Target: glutathione peroxidase (the sequence may be one domain of it)

Target sequence: MPTLPPLKVKRADGSQMDLAECRGKLLLLVNTASECGYTRQYAGLQELHEMFGPDRLVVLAFPCNQFGNQEPGSEAEIAAFCESRFAIRFPLMAKVDVNGPDADPLWRWLTLADSEWPQPVKWNFTKFLLDRQGRLVKRYEPVVEPWEIAEDIRALLPAR

Starting binder, 81 residues: RKLDREAERKFQRLLFRAGFRALRANDGFDPGDVDDFFEYVRKFVKALRKTFGDPDDPVTRFAAKFVARFRERIRRRDRRR

Structure prediction before any mutation:
């Protein structure tokens, strides 16, 4: 299984995050939108962050407007929405493309990580779980709610 | 008689939500308490699969017993801290 390469991602405030900072922790990477039927899943993502983070799990939300134009706002508007509606405490990233020629390098890697051909993201709130070594363990379709992922997260953590 | 997959999923959801509330109400998510929660969930689900045949809303009844036991375990651990 391929390991996450050295990549940096941009936060909503424009600062860079080096994904090497997440070594030894699980990563849950989610493409998100503010105007989707699944937007309520932010609450469940925050629950995972509270239960396991920040020491054992890092949840990263990547706003994306490629599905139904359901993320039209600026980074500032998206951040305000996430704070006011869901009190999100995990990192919110800058808006990205997840598919196509302008896809963010991380998302390009994610869609190829366990296949010889691209497996495009299909909709908002697709989740990718990486283990503590940065290997893609599982991809979750949008209908899978965050609480359903919690047991998989626990199973990948050492006891204690 | 075995619990079907839909009823088991409903049971797991009830346990997760009750456990999350109990952990949060007990001033945080100590890793040991979180680990204990998932161990209790695993034990209850295993017992439910092996012994369960009660037709009267058994998922809710077992969930209530689990929640009560889990809350008491957290209270005892907190008093020792």
């Amino acid at each position: 299984m391929p390991t996450l390469p050295p990549l940096k991602v941009k936060r909503a405030d424009g600062s860079q995050m080096d994904l090497a900072e997440c070594r030894g922790k699980l990563l849950l990477l989610v493409n998100t939108a503010s105007e989707c039927g699944y937007t309520r899943q932010y609450a469940g993502l925050q629950e995972l962050h509270e239960m396991f983070g920040p020491d054992r799990l890092v949840v990263l939300a990547f706003p994306c407007n490629q599905f139904g134009n359901q993320e039209p706002g600026s980074e500032a508007e998206i951040a305000a929405f996430c704070e006011s509606r869901f009190a999100i405490r995990f990192p919110l990233m800058a808006k990205v493309d997840v598919n196509g020629p302008d896809a963010d390098p991380l998302w390009r890697w994610l869609t190829l990580a366990d296949s010889e051909w691209p497996q495009p993201v299909k909709w908002n709130f697709t989740k990718f779980l990486l283990d503590r070594q940065g290997r893609l363990v599982k991809r979750y379709e949008p209908v899978v709610e965050p609480w359903e992922i919690a047991e998989d997260i626990r199973a990948l953590l050492p006891a204690r | 008689r075995k619990l079907d997959r839909e009823a088991e999923r409903k049971f797991q959801r009830l346990l997760f939500r009750a456990g999350f509330r109990a952990l949060r109400a007990n001033d945080g998510f100590d890793p040991g308490d979180v680990d204990d929660f998932f161990e209790y969930v695993r034990k209850f689900v295993k017992a439910l699969r092996k012994t369960f045949g009660d037709p009267d809303d058994p998922v809710t009844r077992f969930a209530a017993k689990f929640v009560a036991r889990f809350r008491e375990r957290i209270r005892r651990r907190d008093r020792r801290r």

Everything below, structures and outcomes alike, was computed by a structure prediction model, and none of it has been tested in the lab.

### Trial 1: F20W + R24A + P31Q

The starting design was the first baseline, and these three mutations went into it together. F20W + R24A + P31Q is likely a setback, and a large one. In the baseline, F20 on helix 1 lay against target residues E47, E50 and M51, R24 on the same helix paired its charge with target E50, and P31 at the start of helix 2 touched target R56 and R160. The model could not place the variant with confidence, so its new contacts are unknown. Losing the positive charge opposite E50 may have contributed, but the trial can't separate the three. The baseline stayed as it was.

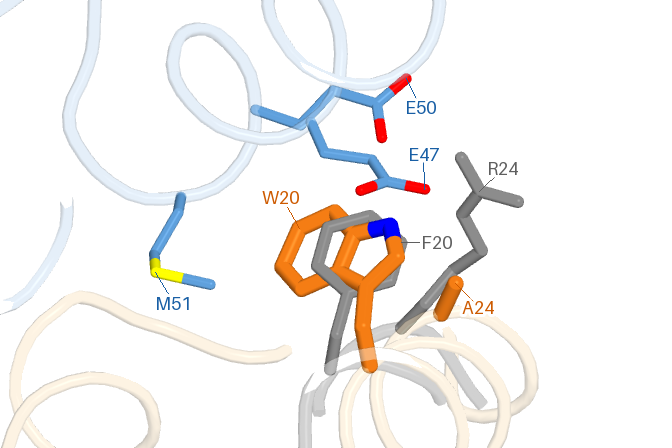
Close-up of F20W and R24A near target residues E47, E50 and M51, with the old side chains in gray, the new ones in orange and the target's residues in blue. The close-ups each come from a single predicted structure, whose polar contacts are dashed; the text counts only contacts that most of the models share.

### Trial 2: F20Y

This trial changed F20 alone, adding a single hydroxyl to the ring. Per the model, F20Y probably lowers affinity for the target by a wide margin. F20 sits on helix 1, where its ring covered target M51 and the neighboring E47 and E50. Again the variant had no pose the model trusted, so where Y20 would settle is unknown. A plausible reason is that the added polar group suits the greasy contact with M51 poorly. The baseline was kept.

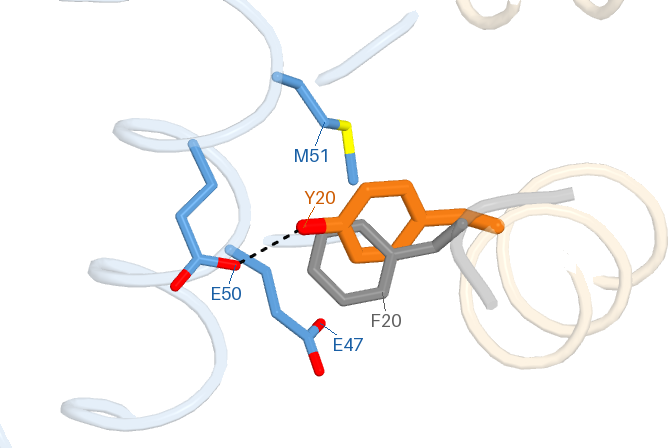
Close-up of F20Y near target residues E47, E50 and M51.

### Trial 3: R17W

Should R17W be adopted, the model expects the target to be held much more weakly. R17 is on helix 1, one turn before F20, and in the baseline it formed a salt bridge with target E47. Tryptophan is large and aromatic but carries no charge, so it can't replace that pairing. This is the likeliest reason for the drop, though the model offered no reliable pose to check it against. R17 stayed in the baseline.

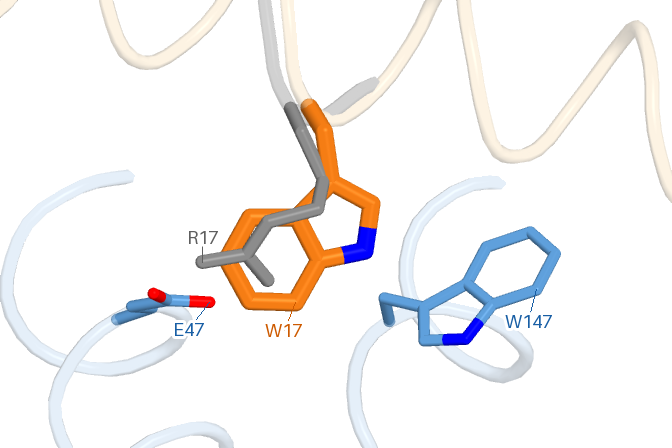
Close-up of R17W laid onto the earlier design's pose, with target residues E47 and W147.

### Trial 4: F16R + F20N + P31W

Two helix 1 phenylalanines and the proline that opens helix 2 were replaced at once. F16R + F20N + P31W is likely a severe setback. F16 had rested on target M51, W147 and A150, F20 on E47, E50 and M51, and P31 on R56 and R160. The variant's contacts could not be read, for want of a confident pose. The inference is that swapping two greasy rings for polar side chains stripped helix 1 of much of its hydrophobic surface, although P31W may have done harm too. The baseline did not change.

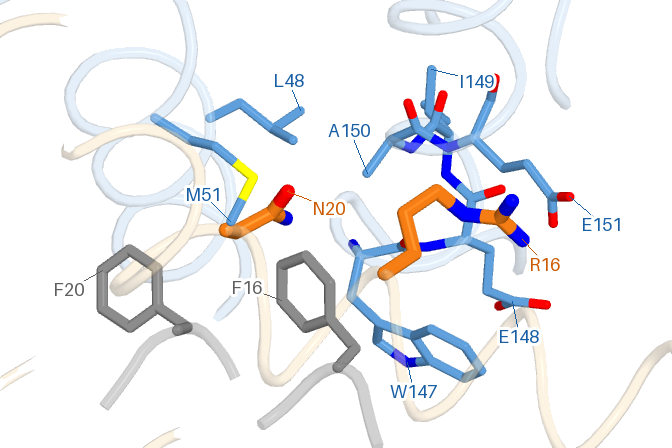
Close-up of F16R and F20N laid onto the earlier design's pose, near target residues M51, W147 and A150.

### Trial 5: Q12L + F20V + F38V

Here the new side chains were all hydrophobic: leucine for Q12 and valine for both F20 and F38. Per the model, Q12L + F20V + F38V probably lowers affinity for the target, again by a lot. Q12 on helix 1 touched target W147. F38, midway along helix 2, had the broadest greasy contact of the three, reaching target M51, F52, A150, E151 and R154. No trustworthy pose came out. Valine is smaller than phenylalanine and has no ring, so lost bulk at positions 20 and 38 is a reasonable suspicion, with the share of each unknown. The baseline stood.

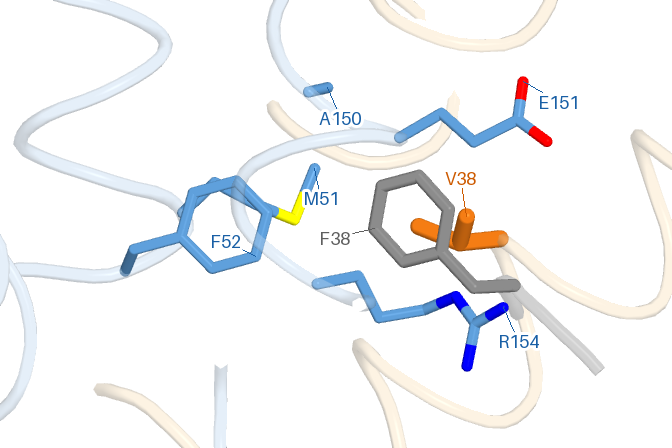
Close-up of F38V near target residues M51, F52, A150, E151 and R154.

### Trial 6: G32E

Should G32E be adopted, the target will be held more tightly, according to the prediction. G32 lies in the first turn of helix 2 and, having no side chain, made only marginal contact with target R160. In the modelled variant, E32 lay against R160 and formed a salt bridge with it, and the binder's D35 gained a salt bridge to the same arginine. The likely reason is simple charge pairing: a negative side chain was placed beside a positive one. G32E became part of the new baseline.

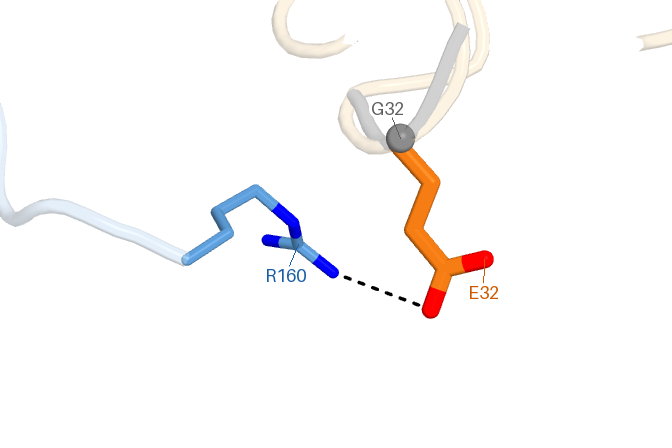
Close-up of G32E beside target residue R160.

### Trial 7: F38S

With E32 in place, F38 was changed to serine. F38S is likely a setback of the large kind. F38 still lay against target M51, F52, A150, E151 and R154 in the baseline, bridging the hydrophobic patch and the charged residues beside it. The variant was not placed confidently. Serine is small and polar, so it probably could not fill the space the ring had occupied or cover the same greasy surface. F38 was retained.

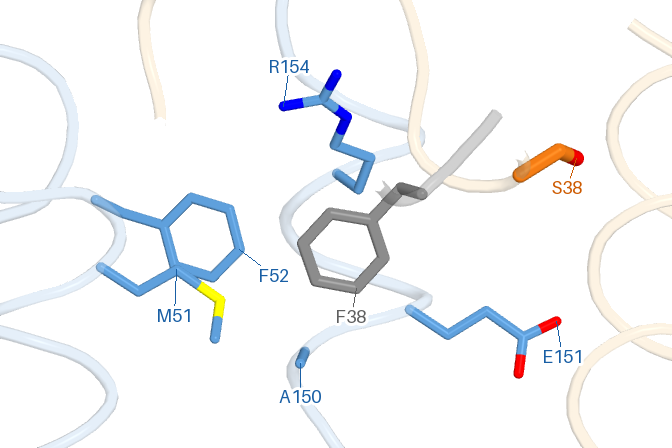
Close-up of F38S near target residues M51, F52, A150, E151 and R154.

### Trial 8: P58L

This mutation was on helix 3, away from the modelled interface. Per the model, P58L probably boosts affinity for the target. Neither the proline nor the leucine that replaced it had a steady contact with the target, so the contacts don't explain the gain. Leucine suits a helix better than proline does, and a steadier binder fold is one possible reason, but that is a guess. P58L was carried forward alongside G32E.

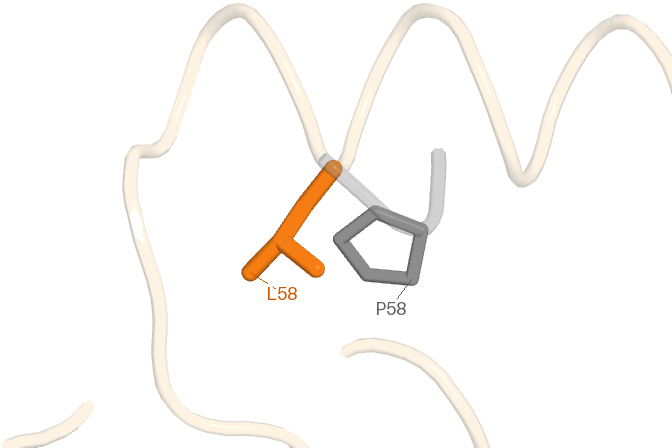
Close-up of P58L, with no target residue near enough to be drawn.

### Trial 9: R9M + V34G + F38V

One mutation on helix 1 was joined by two on helix 2. Should R9M + V34G + F38V be adopted, the target will be held far more weakly, by the model's estimate. In the baseline, R9 paired with target E145 and E148 and lay on W147, V34 covered M51 and F52, and F38 reached across M51, F52, A150, E151 and R154. No confident pose was available for the variant. The set removed a positive charge near two acids and trimmed two hydrophobic side chains, and any of these losses could have mattered. The baseline kept all three original residues.

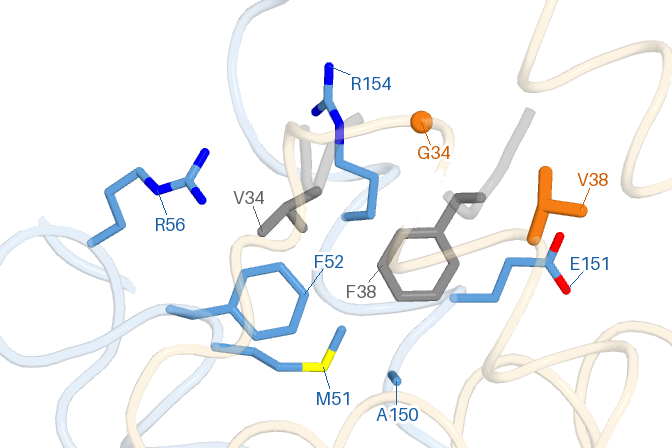
Close-up of V34G and F38V laid onto the earlier design's pose, near target residues M51, F52, A150 and R154.

### Trial 10: R13L + F29I + F38L

All three replacements were greasy, but none was aromatic. R13L + F29I + F38L is likely a setback, and a big one. R13 on helix 1 had lain on target W147, F29 in the loop between the first two helices had covered E50 and M51, and F38 had its usual broad contact. What replaced these contacts could not be determined. Two aromatic rings were lost together, which hints that hydrophobic character alone was not enough, but R13L clouds the reading. The baseline was left alone.

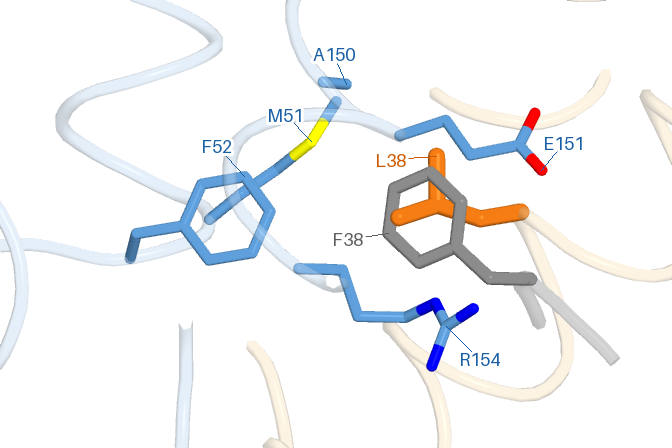
Close-up of F38L near target residues M51, F52, A150, E151 and R154.

### Trial 11: R42S + D54S + P55E

The first of these mutations was toward the far part of helix 2, the second in the following loop and the third at the start of helix 3. Per the model, R42S + D54S + P55E probably lowers affinity for the target. This time the variant's contacts could be read. R42 had formed a salt bridge with target E151, and S42 had no steady contact. The binder's F37 also lost its contact with M51. Positions 54 and 55 touched nothing steadily before or after. The lost charge pair at E151 is the most visible candidate for the cause, though not a proven one. The baseline was unchanged.

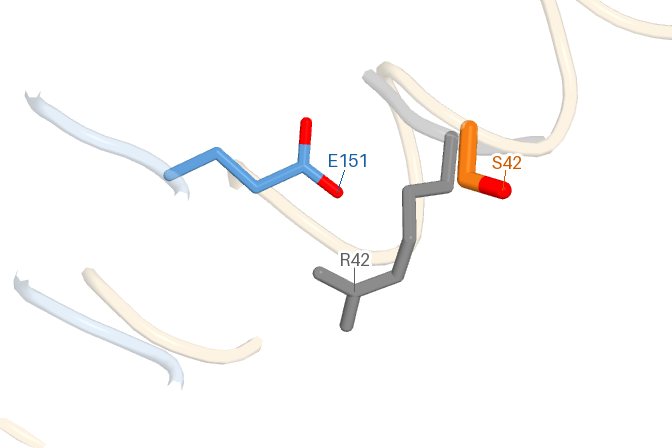
Close-up of R42S near target residue E151.

### Trial 12: F38V

F38V had already appeared in combinations, and here it was tried alone. Should F38V be adopted, the model predicts that the target will be held much more weakly. Phenylalanine at this position on helix 2 touched target M51, F52, A150, E151 and R154, while the valine variant had no pose the model would vouch for. With nothing else altered, the predicted loss belongs to this mutation. Valine is hydrophobic too, so the missing bulk and ring are the probable reason. F38 stayed.

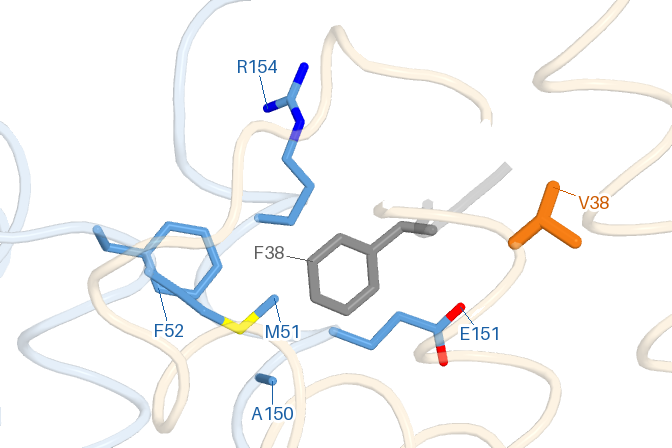
Close-up of F38V laid onto the earlier design's pose, near target residues M51, F52, A150, E151 and R154.

### Trial 13: R13W + F16Y + P31Y

This set brought in three aromatic side chains, one of them in place of another aromatic. R13W + F16Y + P31Y is likely a marked setback. R13 and F16 on helix 1 had both lain on target W147, with F16 also reaching M51 and A150, and P31 had touched R56 and R160. The model had no firm placement for the variant. R13W removed a positive charge from a neighborhood rich in target acids, a possible reason, but the three effects can't be told apart. The baseline carried on.

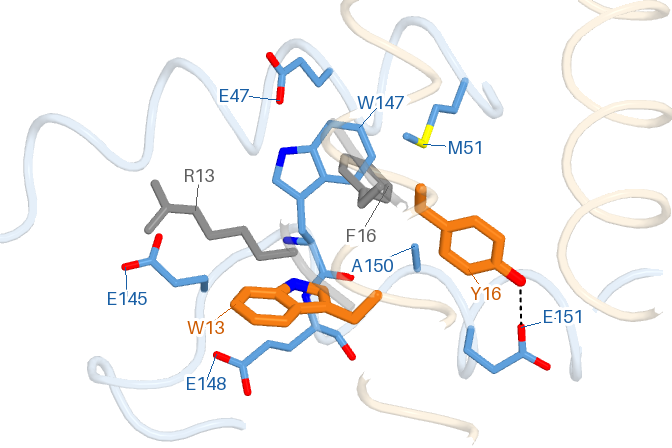
Close-up of R13W and F16Y near target residues M51, W147, E148 and A150.

### Trial 14: R9K + Q12L + V45K

Two mutations on helix 1 were combined with one near the end of helix 2. Per the model, R9K + Q12L + V45K probably boosts affinity for the target. K9 kept the contact with target W147 and the salt bridge with E148, but not the one R9 had made with E145. L12 still lay on W147. The clearest change was at position 45, where valine had touched nothing steadily and lysine formed a salt bridge with target E151. The binder's V41 also gained contact with E151, while F37 lost M51. The new charge pair may account for some of the gain, but the credit is shared. All three mutations entered the baseline.

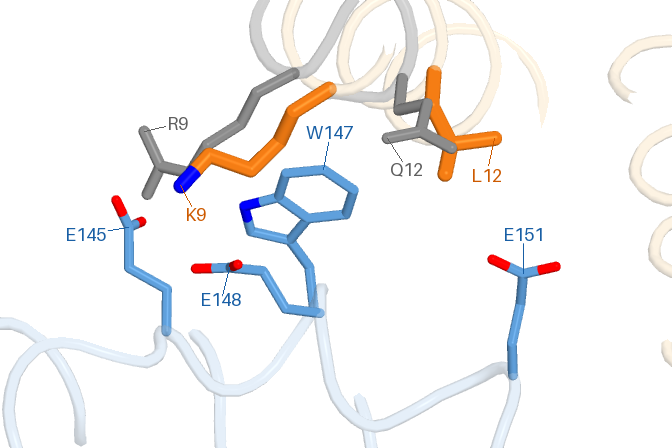
Close-up of R9K and Q12L near target residues E145, W147 and E148.

### Trial 15: K10A + F20V + V41F

Should K10A + F20V + V41F be adopted, the target will be held more weakly, the model suggests. K10 on helix 1 had no steady target contact, and neither did A10. F20 had touched target E47 and M51, but V20 kept only E47. On helix 2, F41 added W147 to V41's contact with E151. Elsewhere, the binder's R13 gained a salt bridge with E145 and F37 regained M51, while D35 no longer lay against R154 nor K45 against E151. The shorter valine losing M51 fits the outcome, but it was not tested alone here. The baseline held.

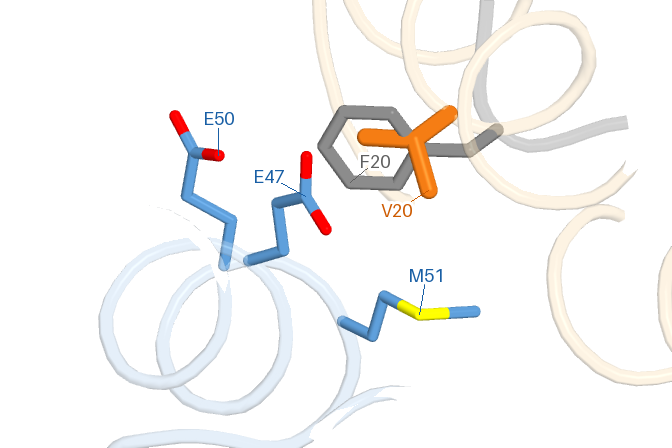
Close-up of F20V near target residues E47, E50 and M51.

### Trial 16: R42G

R42 came up again, this time by itself. R42G is likely a setback. In the current baseline, R42 no longer had a steady target contact, and G42 had none either. The variant even gained two contacts elsewhere, a salt bridge from the binder's R13 to target E145 and F37 resting on M51. The contacts therefore don't explain the loss. Glycine makes helices more flexible, so a less stable helix 2 is possible, but only as an inference. R42 was kept.

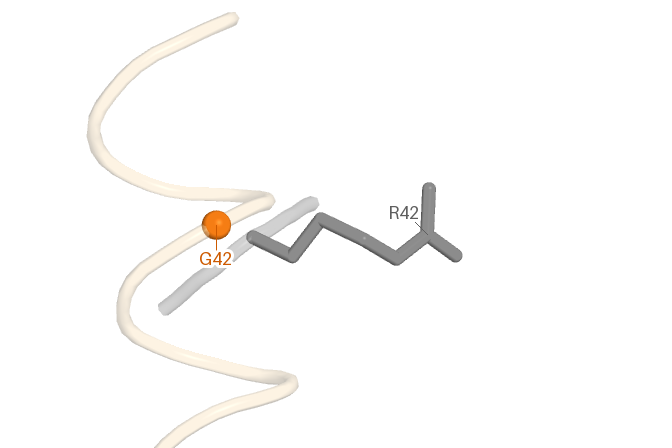
Close-up of R42G, with no target residue near enough to be drawn.

### Trial 17: F20V + F38V + A47E

Both phenylalanines became valine once more, now on the newer baseline and with A47E near the end of helix 2. Per the model, F20V + F38V + A47E probably lowers affinity for the target. V20 lost target M51 and kept E47. V38 kept A150 and R154 but lost M51, F52 and E151. E47 of the binder, like the alanine before it, touched nothing steadily. R17's salt bridge with target E47 also disappeared, and a few gains elsewhere did not make up for it. The smaller side chains covering less of the hydrophobic patch is the likely reason. The baseline remained.

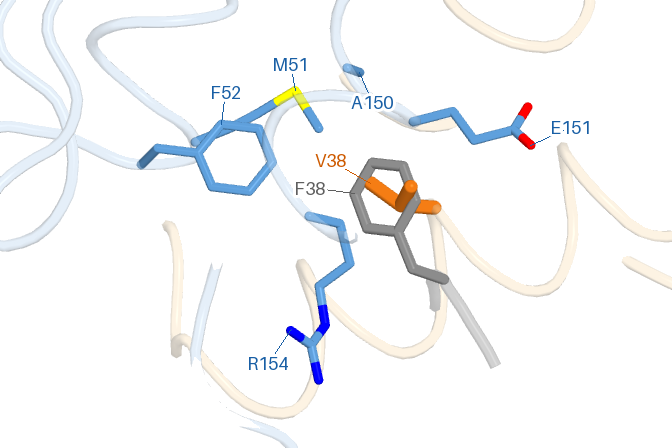
Close-up of F38V near target residues M51, F52, A150, E151 and R154.

### Trial 18: F29Y + D35P + F38D

This trial altered the loop and two positions on helix 2. Should F29Y + D35P + F38D be adopted, the target will be held much more weakly, per the prediction. F29 had covered target E50 and M51, D35 had formed salt bridges with R56, R154 and R160, and F38 had its broad contact with the patch. The variant could not be placed reliably. D35P discarded a negative charge facing three arginines, and F38D put one next to target E151; both are plausible causes, with F29Y's part unknown. The baseline was not replaced.

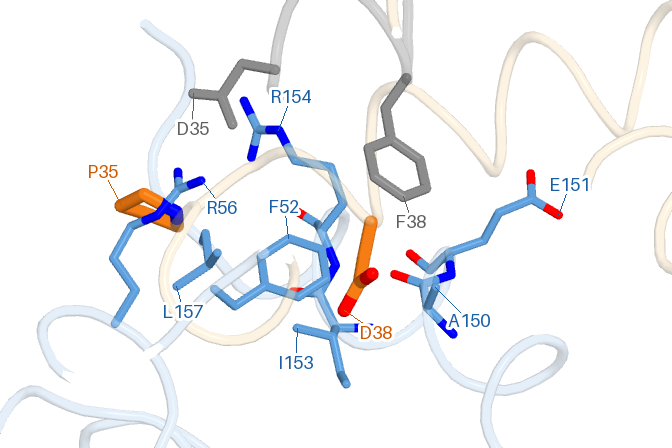
Close-up of D35P and F38D laid onto the earlier design's pose, near target residues R56, E151 and R154.

### Where the design ended up

The best design overall was the one from trial 14, carrying G32E, P58L, R9K, Q12L and V45K. It was predicted to be far better than the start, with a confidently modelled interface.

Final binder: RKLDREAEKKFLRLLFRAGFRALRANDGFDPEDVDDFFEYVRKFKKALRKTFGDPDDLVTRFAAKFVARFRERIRRRDRRR

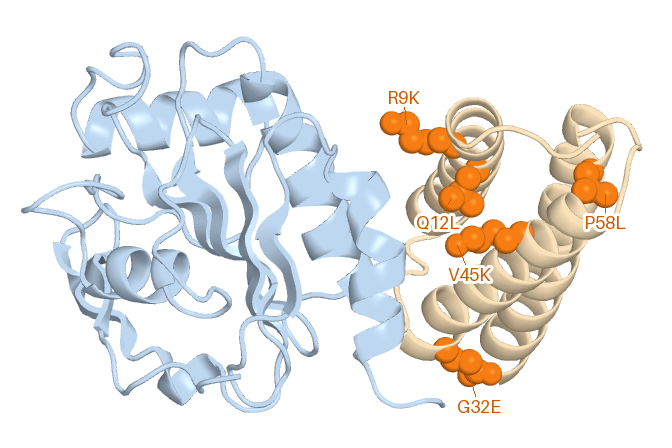
The whole final complex, with the target in pale blue, the binder in pale orange and the side chains that differ from the start as orange spheres.

### What this target wants from a binder

The predictions favor a hydrophobic center with matched charges around it. The target offers a greasy patch made of M51, F52, W147 and A150. The binder's F38 is the best-supported anchor: serine and valine each did badly there alone, and leucine and aspartate did badly in combinations. F20 also looks worth keeping, since tyrosine alone was a large setback and every set containing tryptophan, asparagine or valine there lost ground. F16, F29 and V34 touch the same patch, but their mutations were only tried in company, so the case for them is weaker.

Around the patch, charge matters. Target E47, E50, E148 and E151 favor positive side chains: R17 is the clearest case, R24 and K9 fit the pattern, and K45 arrived in a set that helped. Target R56, R154 and R160 favor negative ones, with E32 supported by a trial of its own and D35 by its contacts and one mixed trial.

The things to avoid are shrinking or adding polarity to the central phenylalanines, and removing a charge that already has a partner. Contacts are not the whole story, though: P58L helped and R42G hurt without a steady target contact at either position, so mutations away from the interface deserve testing as well.